# Mutating a nanobody against an IS402-like domain protein

The target is an insertion element IS402-like domain-containing protein from Lactobacillaceae.

Target sequence: MIGYPSDITRQQFELIRPDLEAVRQRTRPRQVDLYEIFNAVLYILRTGSQWRQLPHDFPKWQTAYGYFRRWSEPIDEVGHSQLDLILKKLSIKADYAWVVRHPLHSSF

Starting nanobody (VHH), numbered sequentially: DVQLVESGGGLVQPGGSLRLSCAASESISRIFFLAWYRQGPGEQRELVAVIDDDGNTSYADSVKGRFTISRDNAKNMVYLLMSNLRPEDTAVYYCNRFLSPPWGQGTQVTVSS

Predicted starting complex, target first:
């Protein structure tokens, strides 16, 4: 499978990787590809699907949800999360078409 | 914590129009993305329309040309103007920040002949 319409490229992901890793605690032993996790989050945000409905070619939904929860924790008095800021950054910096690249308005 | 409350749903005939409203408990001027979703009977919830903080909009293909999302930051309101309604637009409509639950109660739109 090539990917979902909600996916970003790995190049676009590198723009926001440091911001995501700043939230993430280093509690491995398991190695998780944050790119795949982030694409899973984008899929859920785009579709509004329940987490249990996450397609199986993404990481396990419990794992992706765990990251989503941590990334969504409020970081300021308004209630913004790091995820809010990251999505705005992608919209601006990866304007190579956050809005256009999501099949909300046009087909891909 | 910003709370978003949907209203304006109702029963309408095919071809009719409705305007849904979403009232925010606090300022929305710094909220990057605001969106309408809908869930029809037996269907998964789907994104219908999105508006960003610069006023750019995006729409699902199924509603393109018939629905218009707008935001009024001064009044802390988000709107969905629905025109030329069809039976398949019957759903519970939800207003949400593009990013996260919780989902509100939604507002029911029923289009029936």
């Amino acid at each position: 499978m090539i990917g979902y319409p909600s996916d970003i490229t790995r190049q676009q992901f590198e723009l926001i990787r440091p911001d995501l890793e700043a939230v993430r605690q280093r509690t491995r032993p398991r190695q998780v590809d944050l790119y795949e996790i982030f694409n899973a989050v984008l899929y859920i945000l785009r579709t509004g699907s329940q987490w249990r409905q996450l397609p199986h070619d993404f990481p396990k939904w419990q794992t992706a949800y765990g990251y989503f929860r941590r990334w969504s924790e409020p970081i300021d008095e308004v209630g913004h999360s790091q995820l809010d800021l990251i999505l705005k950054k992608l919209s601006i910096k990866a304007d190579y078409a956050w809005v256009v690249r999501h099949p909300l308005h046009s087909s891909f | 914590d910003v709370q978003l409350v949907e209203s304006g749903g109702g029963l309408v005939q095919p071809g009719g129009s409705l305007r849904l409203s979403c009232a925010a408990s606090e300022s929305i001027s710094r909220i990057f993305f605001l969106a309408w979703y809908r869930q029809g009977p037996g269907e998964q919830r789907e994104l219908v329309a999105v508006i960003d903080d610069d006023g750019n909009t995006s729409y699902a293909d199924s509603v393109k040309g018939r629905f218009t999302i707008s935001r009024d930051n001064a009044k802390n309101m988000v709107y969905l103007l629905m025109s030329n309604l069809r039976p398949e637009d019957t759903a519970v409509y939800y207003c949400n920040r593009f990013l996260s639950p919780p989902w509100g109660q939604g507002t029911q739109v029923t289009v029936s002949s």

All structures and binding outcomes here are computed predictions, not measurements.

## Aromatic residues in CDR1 and CDR3

Trial 1 makes F33L in CDR1 of the starting binder, which has no reliable pose from which to read contacts. Predicted binding is weaker. The variant cannot be placed reliably either, so contacts offer no explanation.

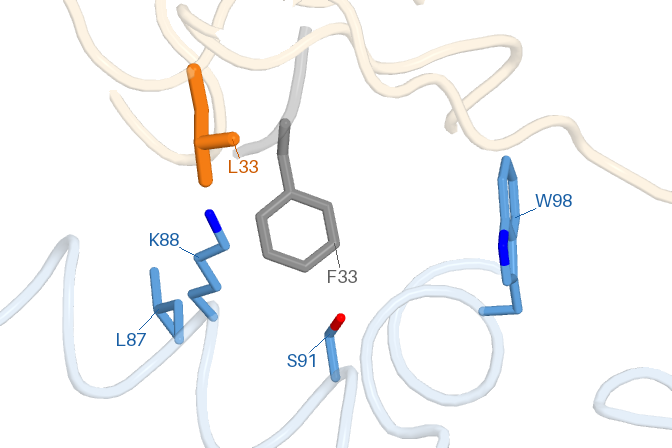
F33L near target L87, K88, S91 and W98, with the old side chain gray, the new one orange and target residues blue. Each close-up shows one of several predicted models, with close polar atoms joined by dashes; the description keeps to bonds found in a majority of the models.

Trial 2 makes F98L in CDR3, again with no dependable contacts for the old residue. The mutation is predicted to strengthen binding, and this design becomes the template, the basis for further mutations. The binder now takes a defined pose, with its L98 against target L45. A smaller, flexible hydrophobic side chain may fit there better than a ring.

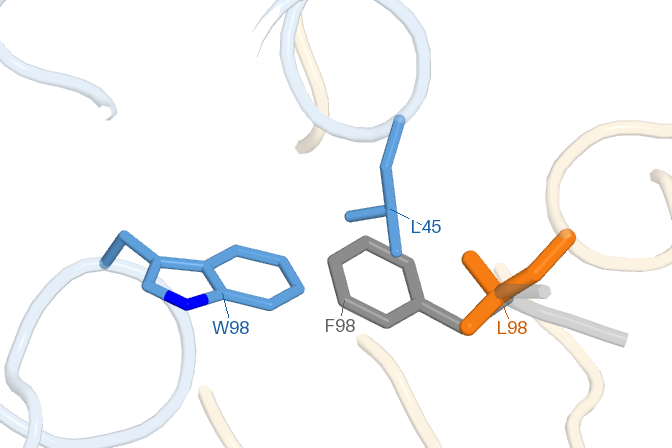
F98L with target L45 and W98.

## CDR1 and CDR2 around target K88

Trial 3 makes D54W, replacing a CDR2 aspartate that forms a salt bridge with target K88. Predicted binding is much weaker, and the pose becomes uncertain. Tryptophan adds bulk and cannot pair with the lysine's charge, either of which could be responsible.

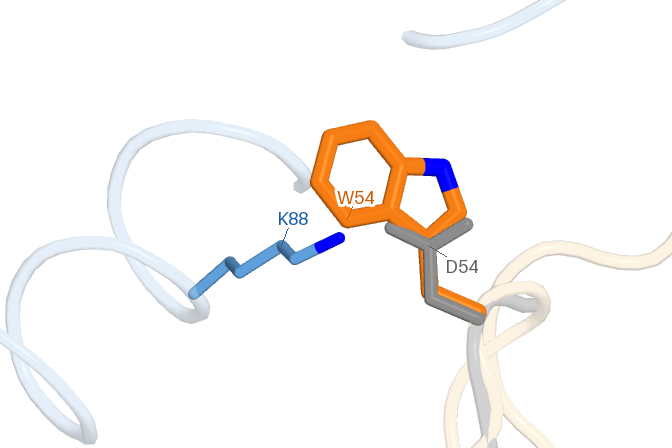
D54W beside target K88, with the variant laid onto the earlier pose.

Trial 4 combines F32L/S58T. Binder F32 rests against target H80, D84, L85 and K88, while S58 grazes target S91, V99 and V100. Predicted binding is about the same, so the template stays. L32 keeps those neighbors except L85, T58 meets target V99, and binder Q44 leaves target T47. Small gains and losses may cancel.

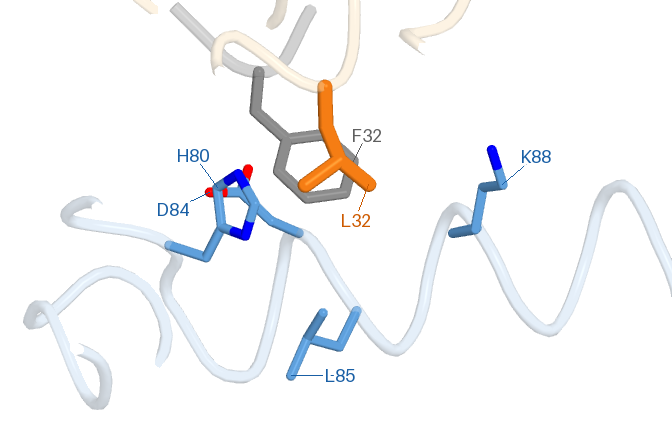
F32L with target H80, D84, L85 and K88.

Trial 5 combines F33I/D54Y. Binder F33 lies against target D84, L87 and K88, and D54 pairs with that same lysine. Together the mutations are predicted to weaken binding greatly. No reliable pose remains, and this trial alone cannot divide the cost between the lost ring and the lost charge.

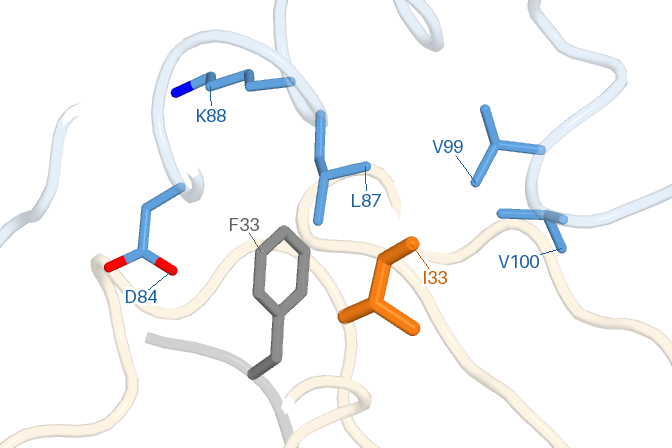
F33I with target D84, L87, K88, V99 and V100.

Trial 6 makes D54Y alone, again replacing a salt-bridge partner of target K88. Predicted binding is weaker. Y54 only brushes the lysine, binder D52 loses its own bridge to it, and binder Q44 loses its hydrogen bond to target Y43 and its contact with T47. As with tryptophan, a neutral ring seems a poor substitute for the acid. The milder drop suggests that F33I added to the cost in trial 5.

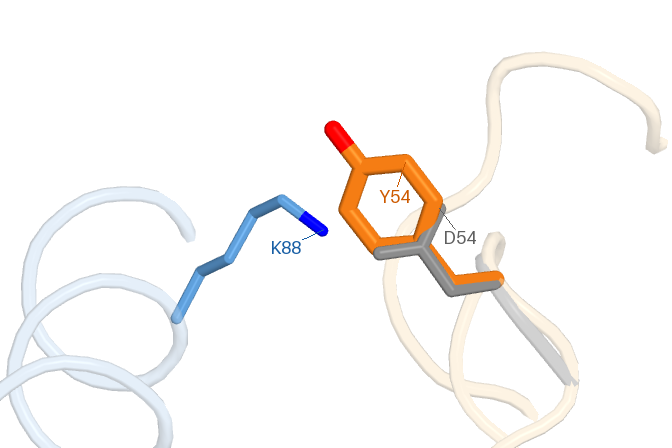
D54Y beside target K88, with the old binder laid onto the new pose.

## Side chains facing target L45 and L87

Trial 7 makes L98Y, where the binder's leucine contacts target L45. This is predicted to weaken binding, and the pose is no longer dependable. Both phenylalanine and tyrosine fare worse than leucine here, suggesting that the site accommodates aromatic rings poorly.

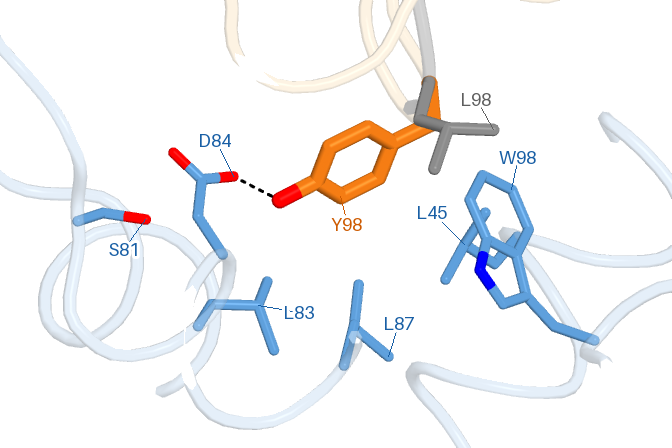
L98Y with target L45, S81, L83, D84, L87 and W98.

Trial 8 makes F33K, replacing the ring that sits against target D84, L87 and K88. Predicted binding is far weaker, with no settled pose. Although lysine could in principle pair with target D84, it brings positive charge near target K88 and gives up a broad hydrophobic face. Leucine also fell short here, so the ring itself probably matters.

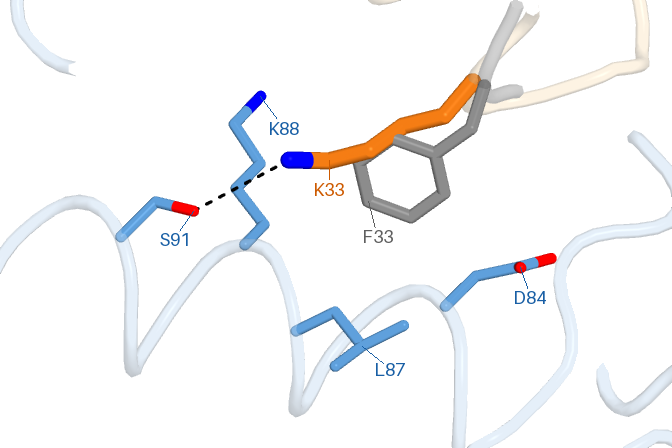
F33K with target D84, L87, K88 and S91.

## The margins of CDR3 and CDR2

Trial 9 makes P101E at a CDR3 proline with no consistent target contact. Predicted binding is stronger, and the mutation enters the template. E101 lightly touches target S49, Q50 and W51. Glutamate may suit this partly polar edge, or removing proline may relax the loop; such light contacts do not settle the cause.

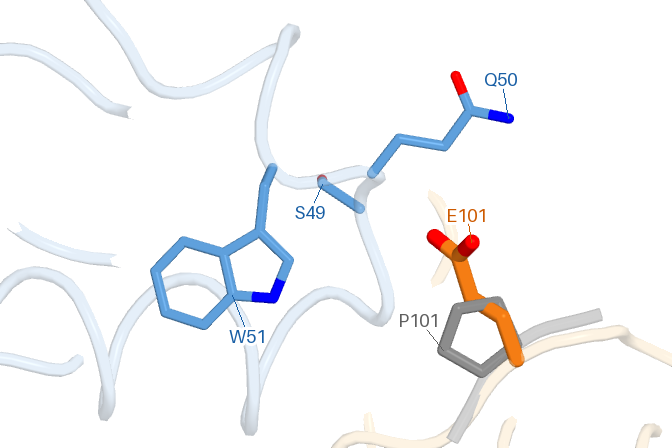
P101E with target S49, Q50 and W51.

Trial 10 makes Y59S, shortening a CDR2 residue that just reaches target V99. Predicted binding is essentially unchanged, and the template keeps tyrosine. S59 makes no lasting contact, so the ring's touch probably contributes little.

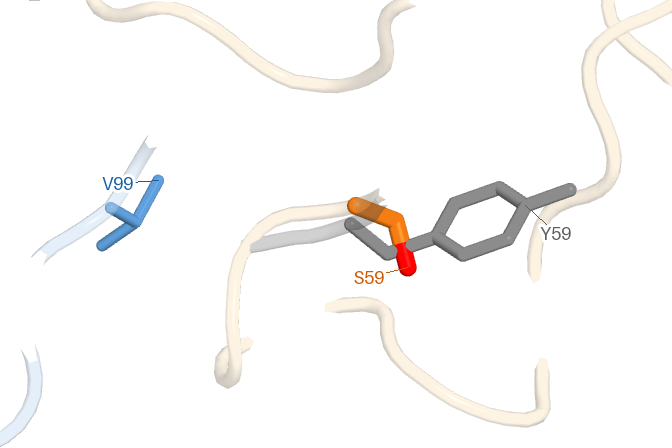
Y59S near target V99.

Trial 11 makes N56L, where the binder's asparagine skims target K88 and I92. The mutation is predicted to weaken binding. L56 finds no regular partner on the target. A hydrophobic group may be poorly suited to this exposed spot, though the contacts explain little.

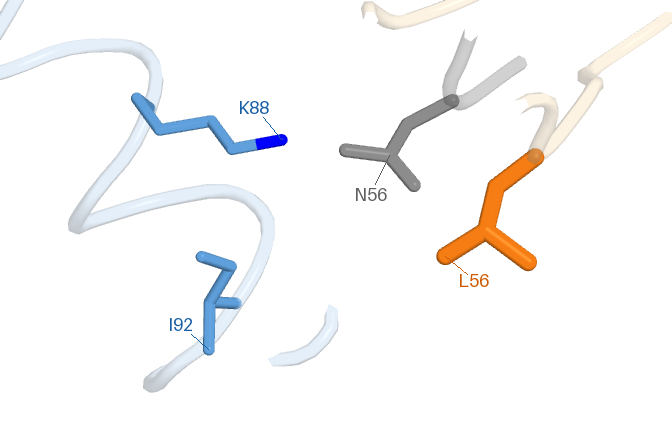
N56L near target K88 and I92.

Trial 12 combines N56S/S58N. Binder N56 lightly contacts target K88 and I92, while S58 has no persistent contact in this template. The pair is predicted to strengthen binding, and both mutations are carried forward. S56 stays clear of the target, and N58 lies against target W98. That contact is a plausible source of the gain, as is a smaller polar residue at binder position 56, but neither mutation is tested alone.

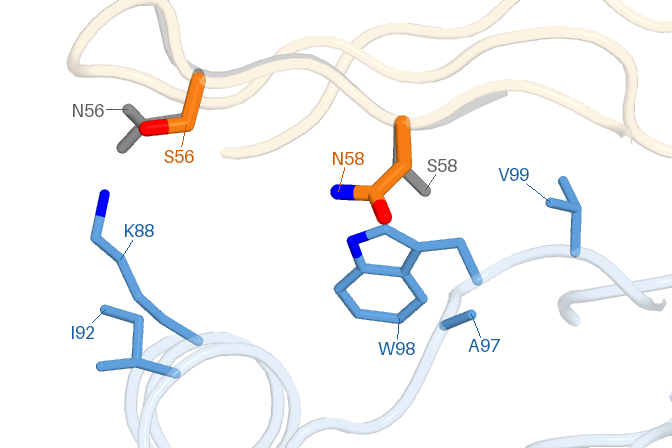
N56S/S58N with target K88, I92, A97, W98 and V99.

## CDR1 along the target helix

Trial 13 combines I31F/F32L. Binder I31 has no regular target contact, whereas F32 covers target H80, D84, L85 and K88. Predicted binding is much weaker. F31 finds no partner, L32 misses K88, and binder F33 loses target D84, despite a new backbone hydrogen bond between binder R30 and target H80. F32L was tolerated alongside S58T on an earlier template, so the added bulk at position 31, or the combination, may distort CDR1.

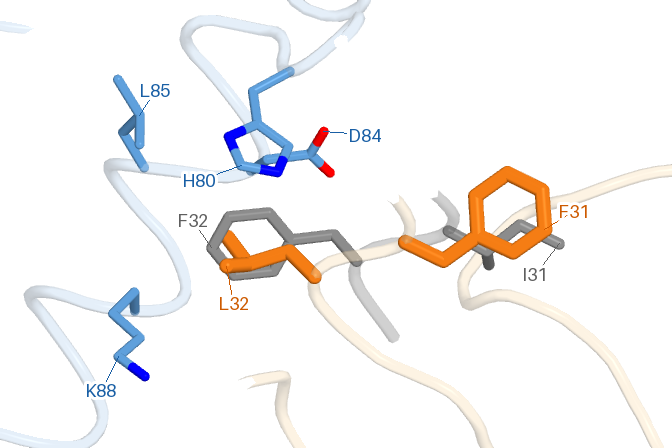
I31F/F32L with target H80, D84, L85 and K88.

Trial 14 combines F32G/F33W, changing both rings that together cover target H80, D84, L85, L87 and K88. The pair is predicted to weaken binding sharply. G32 loses steady contact, while W33 keeps the old neighbors and hydrogen-bonds to the target D84 backbone. Binder D53 trades its salt bridge with target K88 for a hydrogen bond to H80, and binder S56 hydrogen-bonds to K88. Binder R30 and Y37 lose contact with target V78 and T47, respectively. The new hydrogen bonds apparently cannot repay the lost packing and charge pairing, though neither mutation is isolated.

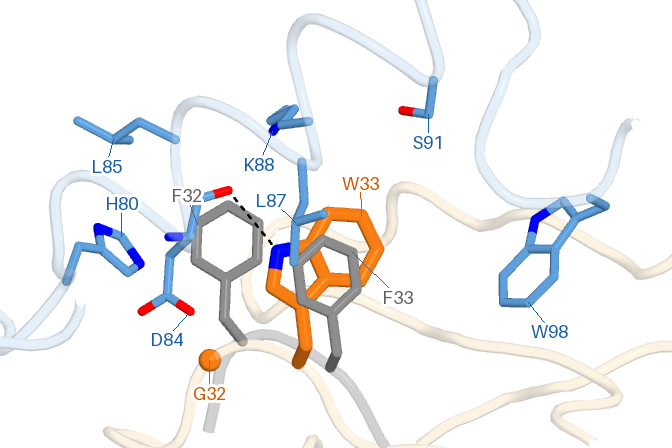
F32G/F33W with target H80, D84, L85, L87, K88, S91 and W98.

## Positions across the three loops

Trial 15 makes S100G at a CDR3 serine with no stable target contact. Predicted binding barely changes, and the template stands. G100 also stays off the target, while binder R30 gains a hydrogen bond to the target V78 backbone. The serine side chain appears dispensable.

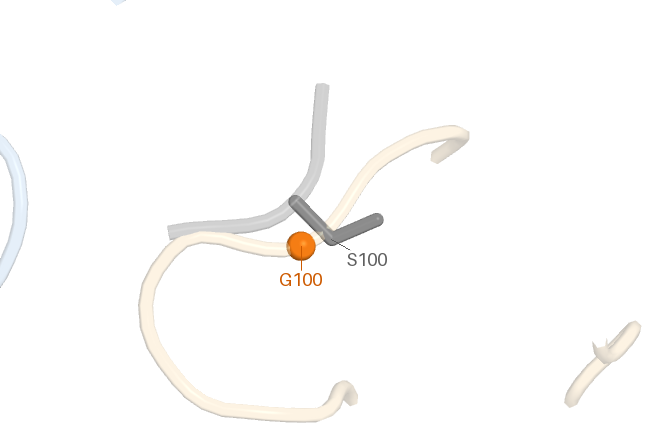
S100G, with no target residue close enough to draw.

Trial 16 combines D54W/E101S. Binder D54 is salt-bridged to target K88, and E101 brushes target Q50 and W51. Predicted binding is far weaker, and the binder cannot be placed with confidence. D54W alone caused a large drop earlier and could account for this one, leaving the effect of E101S unknown.

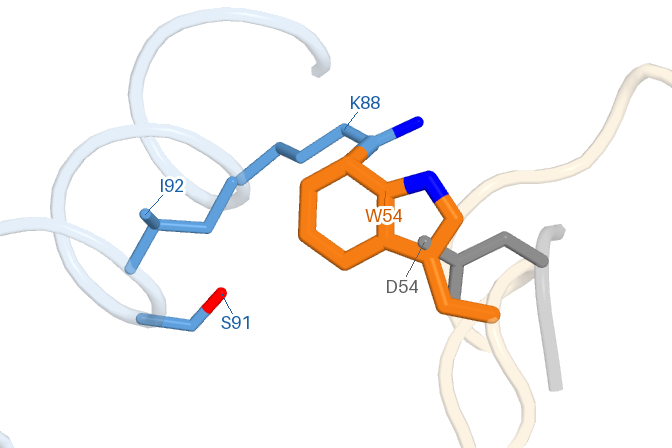
D54W with target K88, S91 and I92.

Trial 17 makes L99E, replacing a CDR3 leucine nestled among target V41, I44, L45 and F68. This is predicted to weaken binding severely, and no dependable pose emerges. The likely reason is the cost of stripping water from a carboxylate to bury it among hydrophobic side chains.

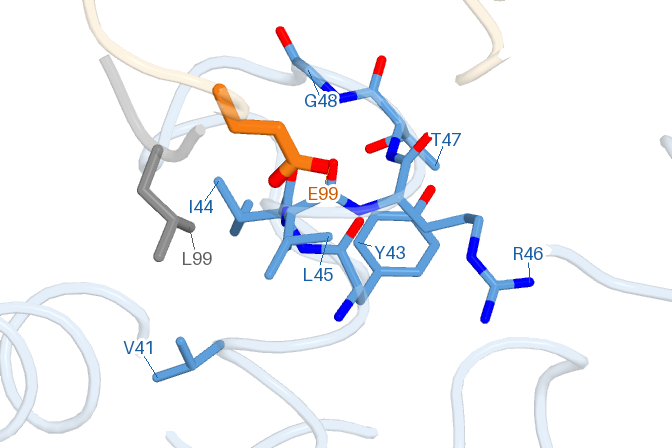
L99E with target V41, Y43, I44, L45, R46, T47 and G48, the variant laid onto the earlier pose.

Trial 18 makes R30M, where the CDR1 arginine leans on target V78. Predicted binding is much weaker. M30 instead only grazes target K88, suggesting that the loop or the whole binder has shifted. Arginine's reach or polar tip may help position CDR1, but one contact hardly explains so large a loss.

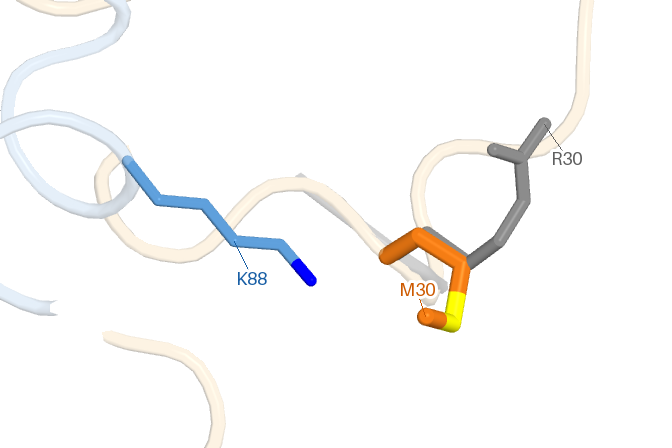
R30M near target K88, with the old binder laid onto the new pose.

## The resulting interface

The best design is the template from trial 12, carrying N56S/S58N/F98L/P101E. Its predicted binding is much stronger than that of the starting nanobody, and the modelled interface is moderately confident.

Final sequence: DVQLVESGGGLVQPGGSLRLSCAASESISRIFFLAWYRQGPGEQRELVAVIDDDGSTNYADSVKGRFTISRDNAKNMVYLLMSNLRPEDTAVYYCNRLLSEPWGQGTQVTVSS

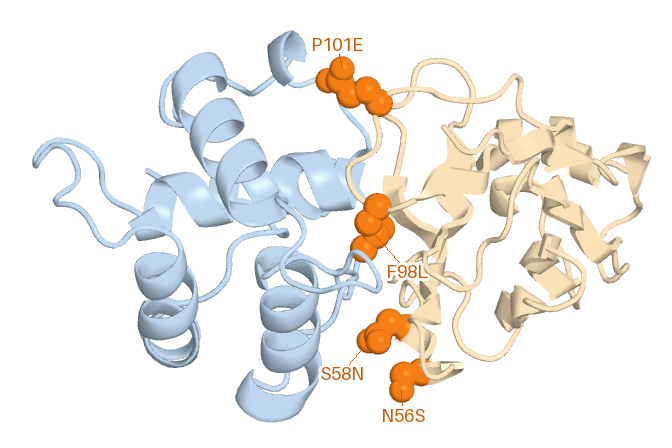
The final complex, with the target pale blue, the binder pale orange and side chains that differ from the start as orange spheres.

The predictions favor aliphatic side chains on the hydrophobic patch around target L45. Binder L98 meets that residue, and binder L99 also reaches target V41, I44 and F68. Binder framework residues Y37, Q44, R45, L47 and W103, none mutated here, add packing and hydrogen bonds along target Y43 to G48.

Around target K88, the predictions favor acidic partners, supplied by binder D52, D53 and D54. Binder F32 and F33 cover the stretch from target H80 to K88, with firmer evidence for needing phenylalanine at 33, and binder R30 is best retained beside target V78.

At the edges, the favored choices are polar: binder E101, and S56 together with N58, which joins binder L47 and V50 against target W98. Binder positions 59 and 100 tolerate smaller residues. The predictions argue against rings at binder positions 54 and 98, lysine at 33, glutamate at 99, leucine at 56 and methionine at 30.